# Binder design review: pre-rRNA-processing protein PNO1

Target, PNO1: MKLYTPLVENMKLQVRMNLKAKCVELRNSEETADSGAVQKGADFIKAYALGFEIQDAIALLRLDDLYLDSFETKDIKTLHGDNLSRAIGRIVGKEGKTKFTIENTSRTRIVVADTKIHIMGSFQNIKIARDALISLIMGASPGKVYSKLRTISSRMKERF

Starting binder: EKEKEKEKERLEAKELQKKQEELFDKKQKKHREARLSGGGGSALPSVTVHREGDTIIIDFDSFVDDDDFDVDDVPDEWIPAEKQ

Structure prediction before any mutation:
């Protein structure tokens, strides 16, 4: 999937890579119908630059209630060397299954970029995923984290 | 004729879009690989978004590194929106 295609075709925006200013620029065209299209387009590009897949980031163009949140592991717990690597490994899990489980249960998408963690979702769902990730960084077992996630999600009875 | 000219313009716009997309994707893949390998985290790209008039500008630290595709060969013209 190509990055500019949703912006040009779906959102009807004009796009430019401004090589002299070293930035990407977005603006409305005569065909742009959504007054928020330029801002949604900017959020979409930001998500891709942070490491989100295009198919996940497209939701930012379609939905108004999605946000991005970022934090660093060192803001939660001071970790060095092997302990940092182990914390990141717990978050991702074997074949990414821990991260995938948190994403599905909380209805978010998560990118782990070295020591930075990025979450995309609704405000409430981001909070749920962030709390789960913090628990893992602090040393909680994945199974305990999953059990708590399922309880919170079931109690809310929320579906998208 | 007129139909051939419109088709040529559409093909040129798609070519421009492809070139800019490839440059952007190449830079982002390079930064993704560095982040995944555990390179210097504080030097990883920050993304700044601001507005100038009717234009939103997205700045990436990744655009400051110049070992990428030859920027003089990639046109920096606006890619037109798809009509109707």
């Amino acid at each position: 999937m190509k990055l500019y295609t949703p912006l040009v075709e779906n959102m009807k925006l004009q796009v430019r890579m401004n090589l002299k200013a070293k930035c990407v620029e977005l603006r409305n065209s005569e065909e742009t119908a959504d007054s928020g299209a330029v801002q949604k387009g900017a959020d979409f590009i930001k998500a891709y630059a942070l490491g989100f897949e295009i198919q996940d980031a497209i939701a930012l163009l379609r939905l108004d209630d999605l946000y991005l949140d970022s934090f660093e592991t060192k803001d939660i717990k001071t970790l060095h060397g092997d302990n940092l690597s182990r914390a990141i490994g717990r978050i991702v899990g074997k074949e990414g299954k821990t991260k995938f489980t948190i994403e599905n249960t909380s209805r978010t998408r998560i990118v782990v970029a070295d020591t930075k963690i990025h979450i995309m979702g609704s405000f409430q769902n981001i909070k749920i995923a962030r709390d789960a990730l913090i628990s893992l960084i602090m040393g909680a077992s994945p199974g305990k984290v999953y059990s708590k996630l399922r309880t919170i999600s079931s109690r809310m009875k929320e579906r998208f | 004729e007129k139909e051939k000219e419109k088709e040529k313009e559409r093909l040129e716009a798609k070519e421009l879009q492809k070139k800019q997309e490839e440059l952007f994707d190449k830079k982002q893949k390079k930064h993704r690989e560095a982040r995944l390998s555990g390179g210097g985290g504080s030097a990883l790209p920050s993304v700044t978004v601001h507005r100038e008039g009717d234009t939103i500008i997205i700045d990436f630290d990744s655009f400051v590194d110049d070992d990428d595709f030859d920027v003089d060969d990639v046109p920096d013209e606006w890619i037109p929106a798809e009509k109707q």

All structures and effects on binding here are a model's predictions, plausible estimates rather than measurements.

## The binder's first helix

The first candidate makes the swap F24L in the starting binder, which serves as the template until something improves on it. F24 lies against target L3, M17, V24 and Y48. The variant is predicted to bind about as well, so F24 stays. Leucine reaches only target Y4 and M17, and nearby hydrogen bonds to Y48 disappear, but a smaller hydrophobic side chain seems to suffice.

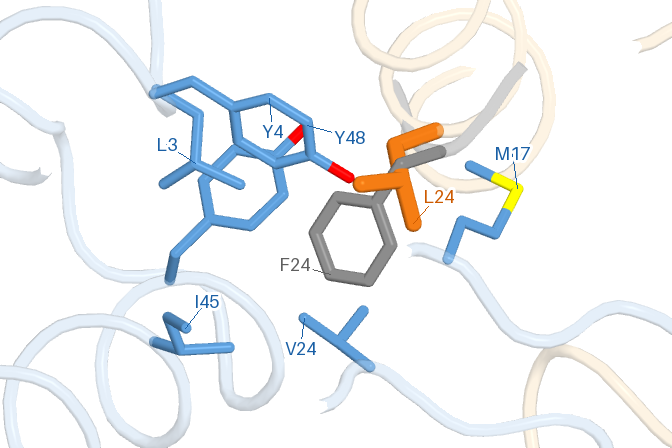
F24L among target L3, Y4, M17, V24, I45 and Y48, with the old side chain gray, the new one orange and target residues blue. Here and below, any dashes link polar atoms that lie close in one sampled model; the text goes by what most predictions agree on, which may be fewer bonds.

D25V replaces the adjacent aspartate, which hydrogen-bonds to target Y48. Relative to the template, the predicted interaction is stronger, and the swap is kept. Valine rests against target M1, while binder E21 gains contact with target L3. A nonpolar side chain probably suits the target's hydrophobic N-terminus better than a charge does.

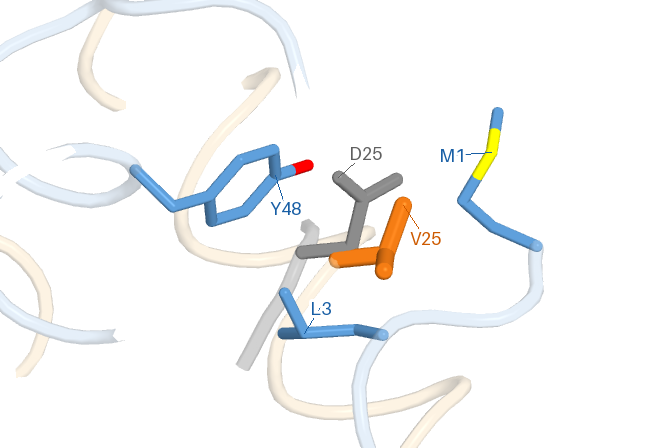
D25V beside target M1, L3 and Y48.

## The helix end and the loops

R35H+F60L changes two sites. R35, ending the first helix, bonds to the target's L50 backbone and touches A113, while loop residue F60 contacts target C23, V24, I45 and A49. When both swaps are introduced, the modelled complex is tighter, and this becomes the template. H35 hydrogen-bonds to target D114, and L60 trades the ring's packing for backbone pairing with target K22. Either could help, and their contributions cannot be separated.

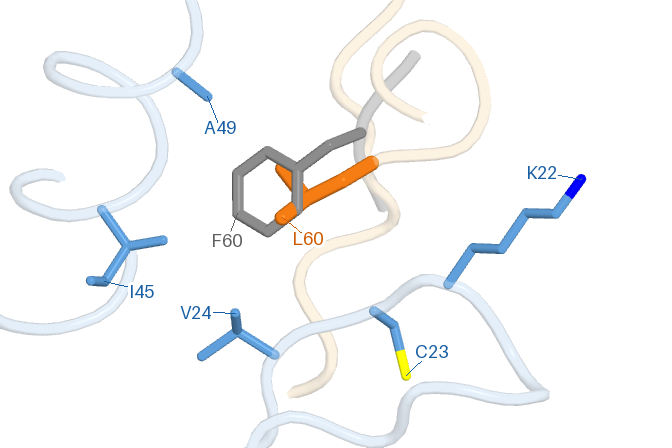
F60L with target K22, C23, V24, I45 and A49.

P75A alters a loop proline with no stable hold on the target. It weakens predicted binding and is dropped. Alanine makes no lasting contact either, but the bond from binder H35 to target D114 is lost, as is the salt bridge from binder R32 to target E53. Proline's rigidity may help organize the binder, though local contacts offer no explanation.

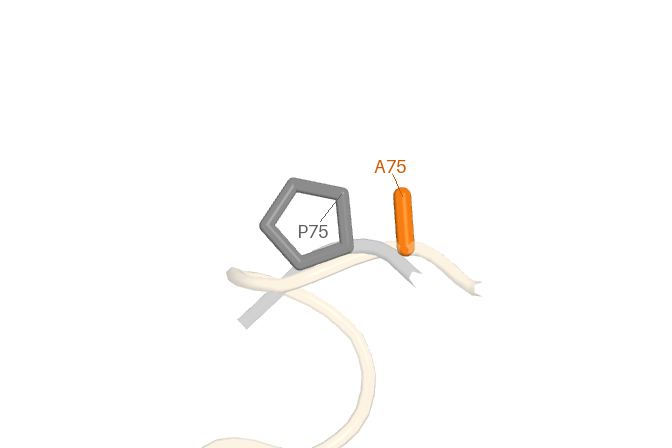
P75A, with no target residue near enough to draw.

D66W replaces a loop aspartate that forms a salt bridge with target K22. With this swap, computed binding comes out stronger than the template's, and it is carried forward. Tryptophan lies against target M17 and K22. Covering methionine and the hydrocarbon stem of lysine is plausibly worth more than the ion pair.

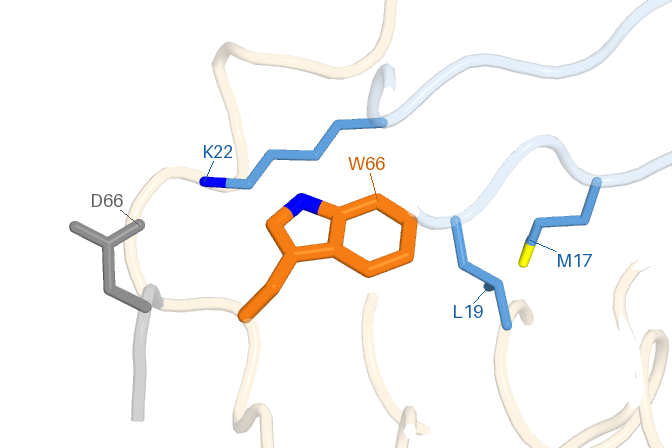
D66W near target M17, L19 and K22, with the old binder laid onto the new pose.

## The second strand and the tail

I58S falls in the binder's second strand, where I58 pairs with the target's V24 backbone and nestles among V24, L26, A42 and I45. The predicted effect is strongly unfavorable, so I58 stays. Serine keeps the backbone pairing but none of the packing. A small polar group probably leaves this hydrophobic pocket unfilled.

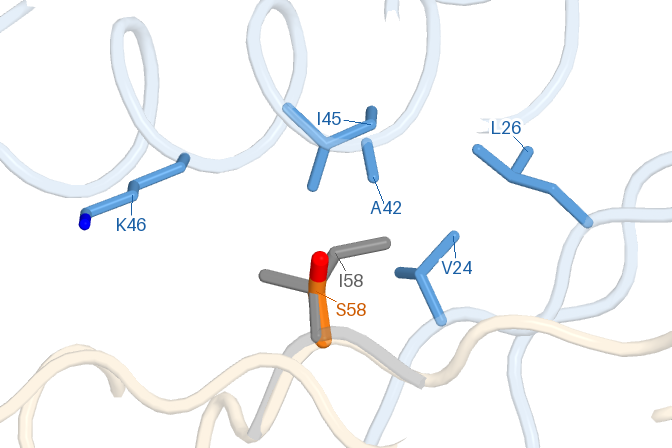
I58S facing target V24, L26, A42, I45 and K46.

A81P changes a tail alanine that sits against target K12 and L13. This variant is expected to bind less well and is set aside. Proline contacts target Q14 and S29 instead, and binder E82 loses its backbone bonds to target V8 and K12. The constrained ring likely steers the tail off its path.

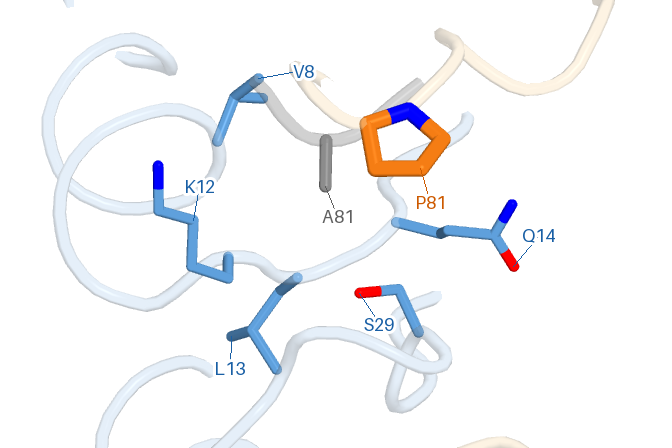
A81P with target V8, K12, L13, Q14 and S29.

D59K reverses the charge of a strand residue that only grazes target K22 and C23. Relative to the template, the predicted interaction is far weaker, and the swap is rejected. The model cannot place this binder with confidence. Losing a negative charge near target K22 may be responsible, perhaps compounded by repulsion between the lysines.

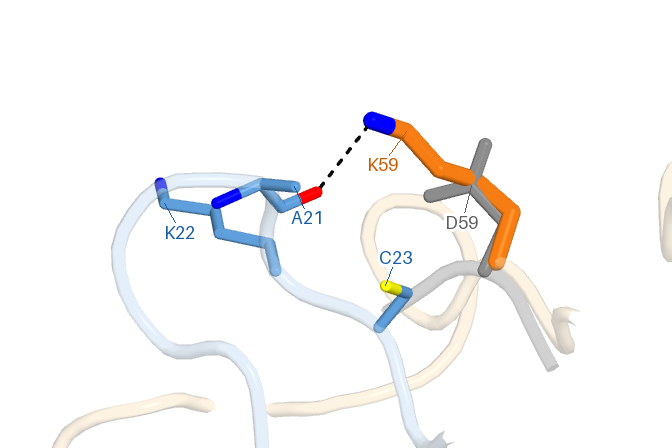
D59K near target A21, K22 and C23.

## Around the helices and the strand

H31F changes a first-helix histidine that brushes target A49. When it is introduced, the modelled complex is about as tight as before, and the template stands. Phenylalanine only skims target A49, L50 and A113, probably too lightly for its hydrophobicity to pay off.

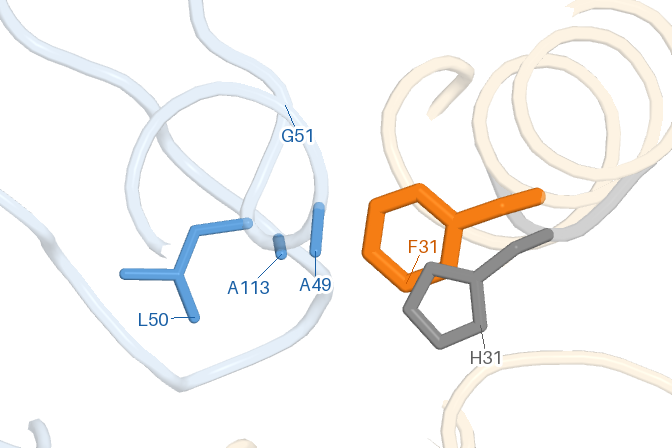
H31F beside target A49, L50, G51 and A113.

V64L enlarges a loop residue that has no steady target contact in the template. It improves predicted binding and is adopted. Leucine does not settle on the target either, but binder L36 gains contact with target V111 and binder F63 with target L50, while some other contacts lapse. The benefit appears indirect, perhaps from a rearranged loop.

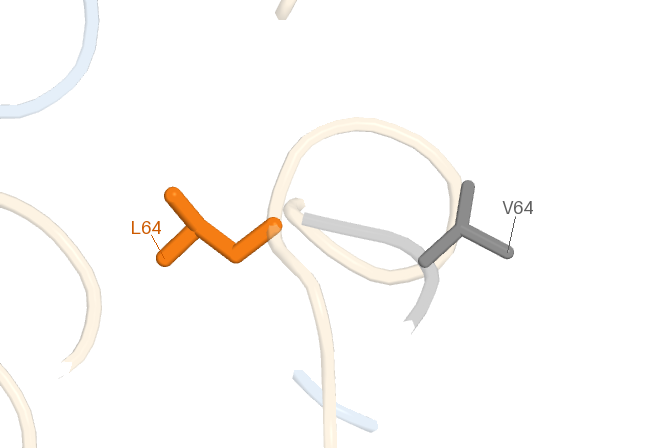
V64L with the old binder laid onto the new pose and no target residue near enough to draw.

K27Y+I56L combines swaps in the first helix and second strand. K27 has no persistent target contact, while I56 pairs with the target's L26 backbone and touches V38 and Q39. With both, computed binding comes out weaker than the template's, and neither is kept. Y27 stays unengaged, and L56 retains the old contacts and adds target A42. Binder Q28 loses its bond to target A49 and binder F63 leaves target L50, but neither swap can be singled out as the cause.

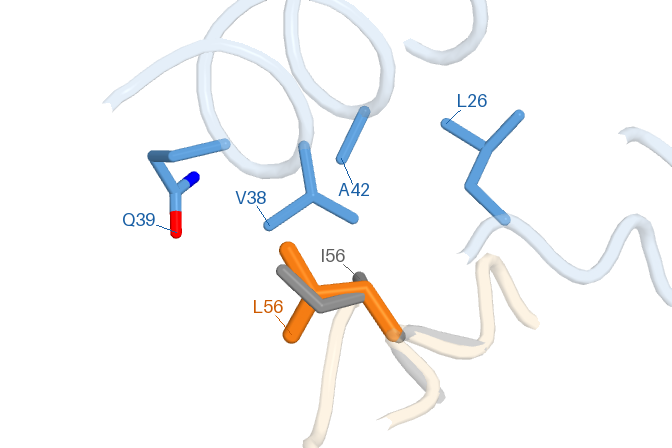
I56L with target L26, V38, Q39 and A42.

D72Q removes a charge from the binder's second helix, at a position with no regular target contact. The predicted effect is severely unfavorable, so D72 stays. No reliable pose emerges, and the contacts do not explain why. The aspartate might support the binder's local structure.

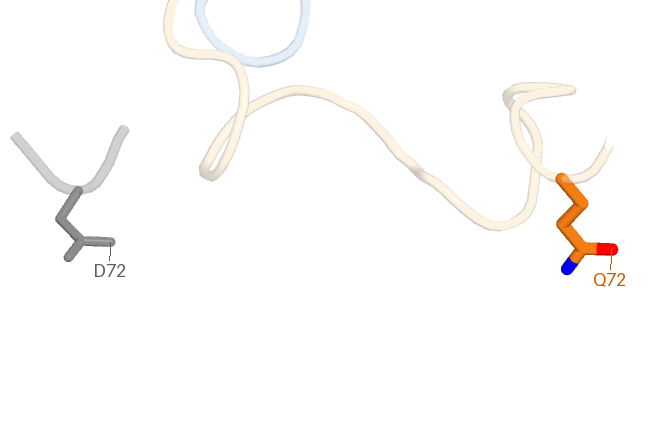
D72Q with the variant laid onto the earlier design's pose and no target residue near enough to draw.

## The strand edge and the target's N-terminal face

T55A trims a strand threonine resting on target E25. The variant is expected to bind about equally well, leaving the template unchanged. Alanine only grazes target L26 and R27, while binder I57 picks up the E25 contact, which may compensate.

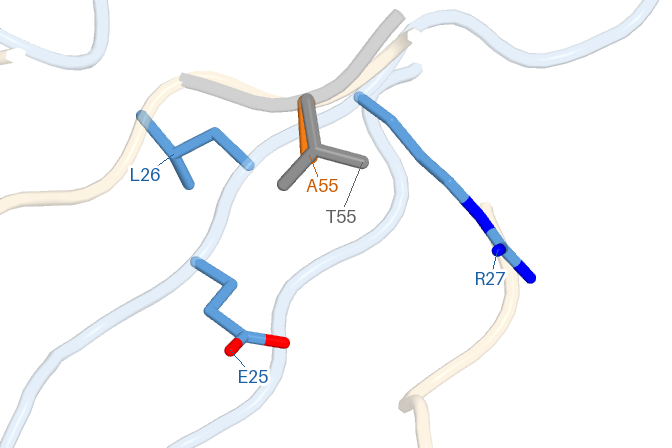
T55A beside target E25, L26 and R27.

I79L changes a tail residue that leans on target Y4 and pairs with the V15 backbone. Relative to the template, the predicted interaction is much weaker, and the swap is discarded. Leucine keeps both contacts, yet binder Q17 loses its bond to target T5 and binder F24 leaves target Y4. Isoleucine's branching next to the backbone may matter for the fit around Y4, although the contacts hardly account for so large a drop.

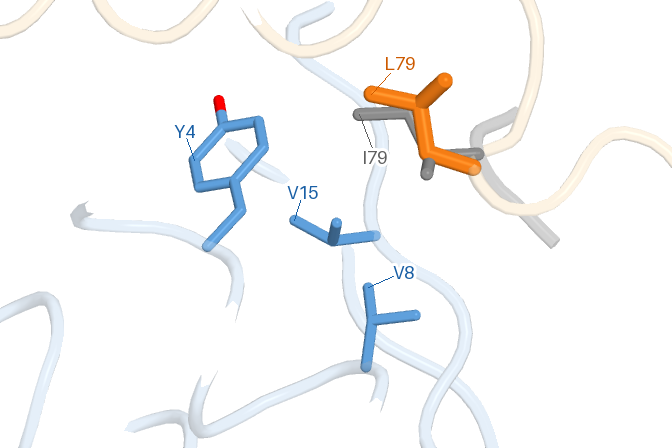
I79L with target Y4, V8 and V15.

Q28L+I57V alters the first helix and the strand. Q28 lies on target Y48 and hydrogen-bonds to the Y48 and A49 backbone, while I57 touches target C23. When both are introduced, the modelled complex is far weaker, and the template is retained. L28 contacts Y48 and A49 without those bonds, and V57 still meets C23. The pose shifts, pulling binder Q17 off target Y4 and T5. Losing glutamine's polar anchoring is a plausible cause, but V57 may contribute.

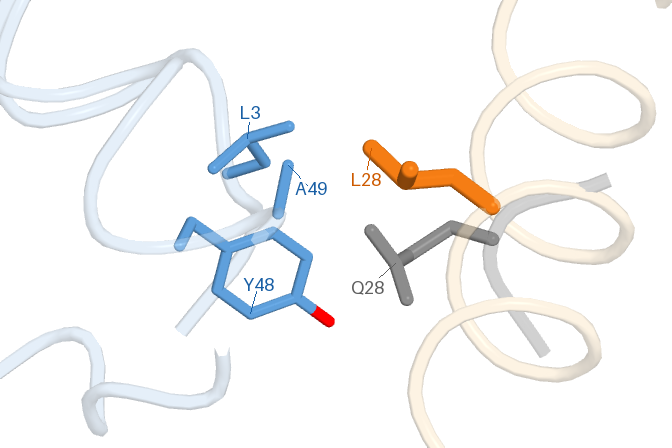
Q28L near target L3, Y48 and A49, with the old binder laid onto the new pose.

D59Q puts a neutral amide in place of the strand aspartate that brushes target K22 and C23. It sharply weakens predicted binding and is not kept. Glutamine hydrogen-bonds to the target's A21 and K22 backbone, but binder Q17 and Q20 lose their bonds to target T5 and M17. Since lysine also fares badly here, aspartate's negative charge or short side chain seems to matter, beyond any need to avoid a positive charge.

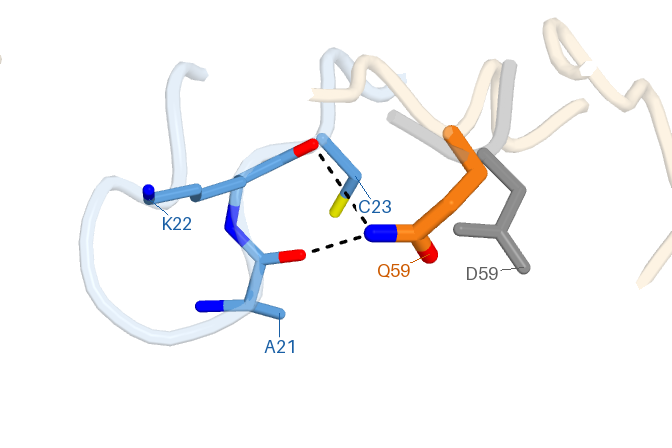
D59Q near target A21, K22 and C23.

## What PNO1 wants from a binder

The best design carries D25V+R35H+F60L+V64L+D66W. It has a confidently modelled interface and is predicted to bind far better than the starting binder.

Its sequence: EKEKEKEKERLEAKELQKKQEELFVKKQKKHREAHLSGGGGSALPSVTVHREGDTIIIDLDSFLDWDDFDVDDVPDEWIPAEKQ

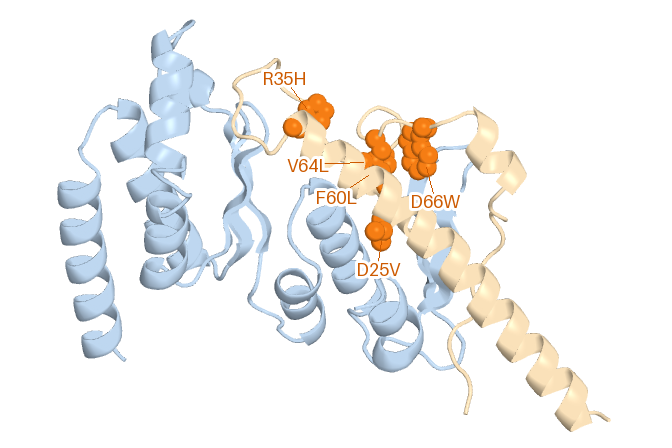
The whole final complex, with the target pale blue, the binder pale orange and side chains that differ from the start as orange spheres.

The predictions favor a binder strand paired with target K22, V24 and L26, with a hydrophobe such as I58 filling the pocket of target V24, L26, A42 and I45. In the first helix, they favor nonpolar residues at 24 and 25, and probably a hydrogen-bonding Q28 by target Y48 and A49. In the loops, they favor a large aromatic at 66 over target M17 and K22, leucine at 64, and H35 together with L60. The tail does best with I79 against target Y4 and V15, and with A81, which lets binder E82 bond to the target backbone.

Binder positions 31 and 55 tolerate the swaps tried. The changes to avoid are a small polar residue at 58, leucine at 79, proline at 81, and replacement of D59, D72 or P75, which appear important despite little or no direct contact with the target.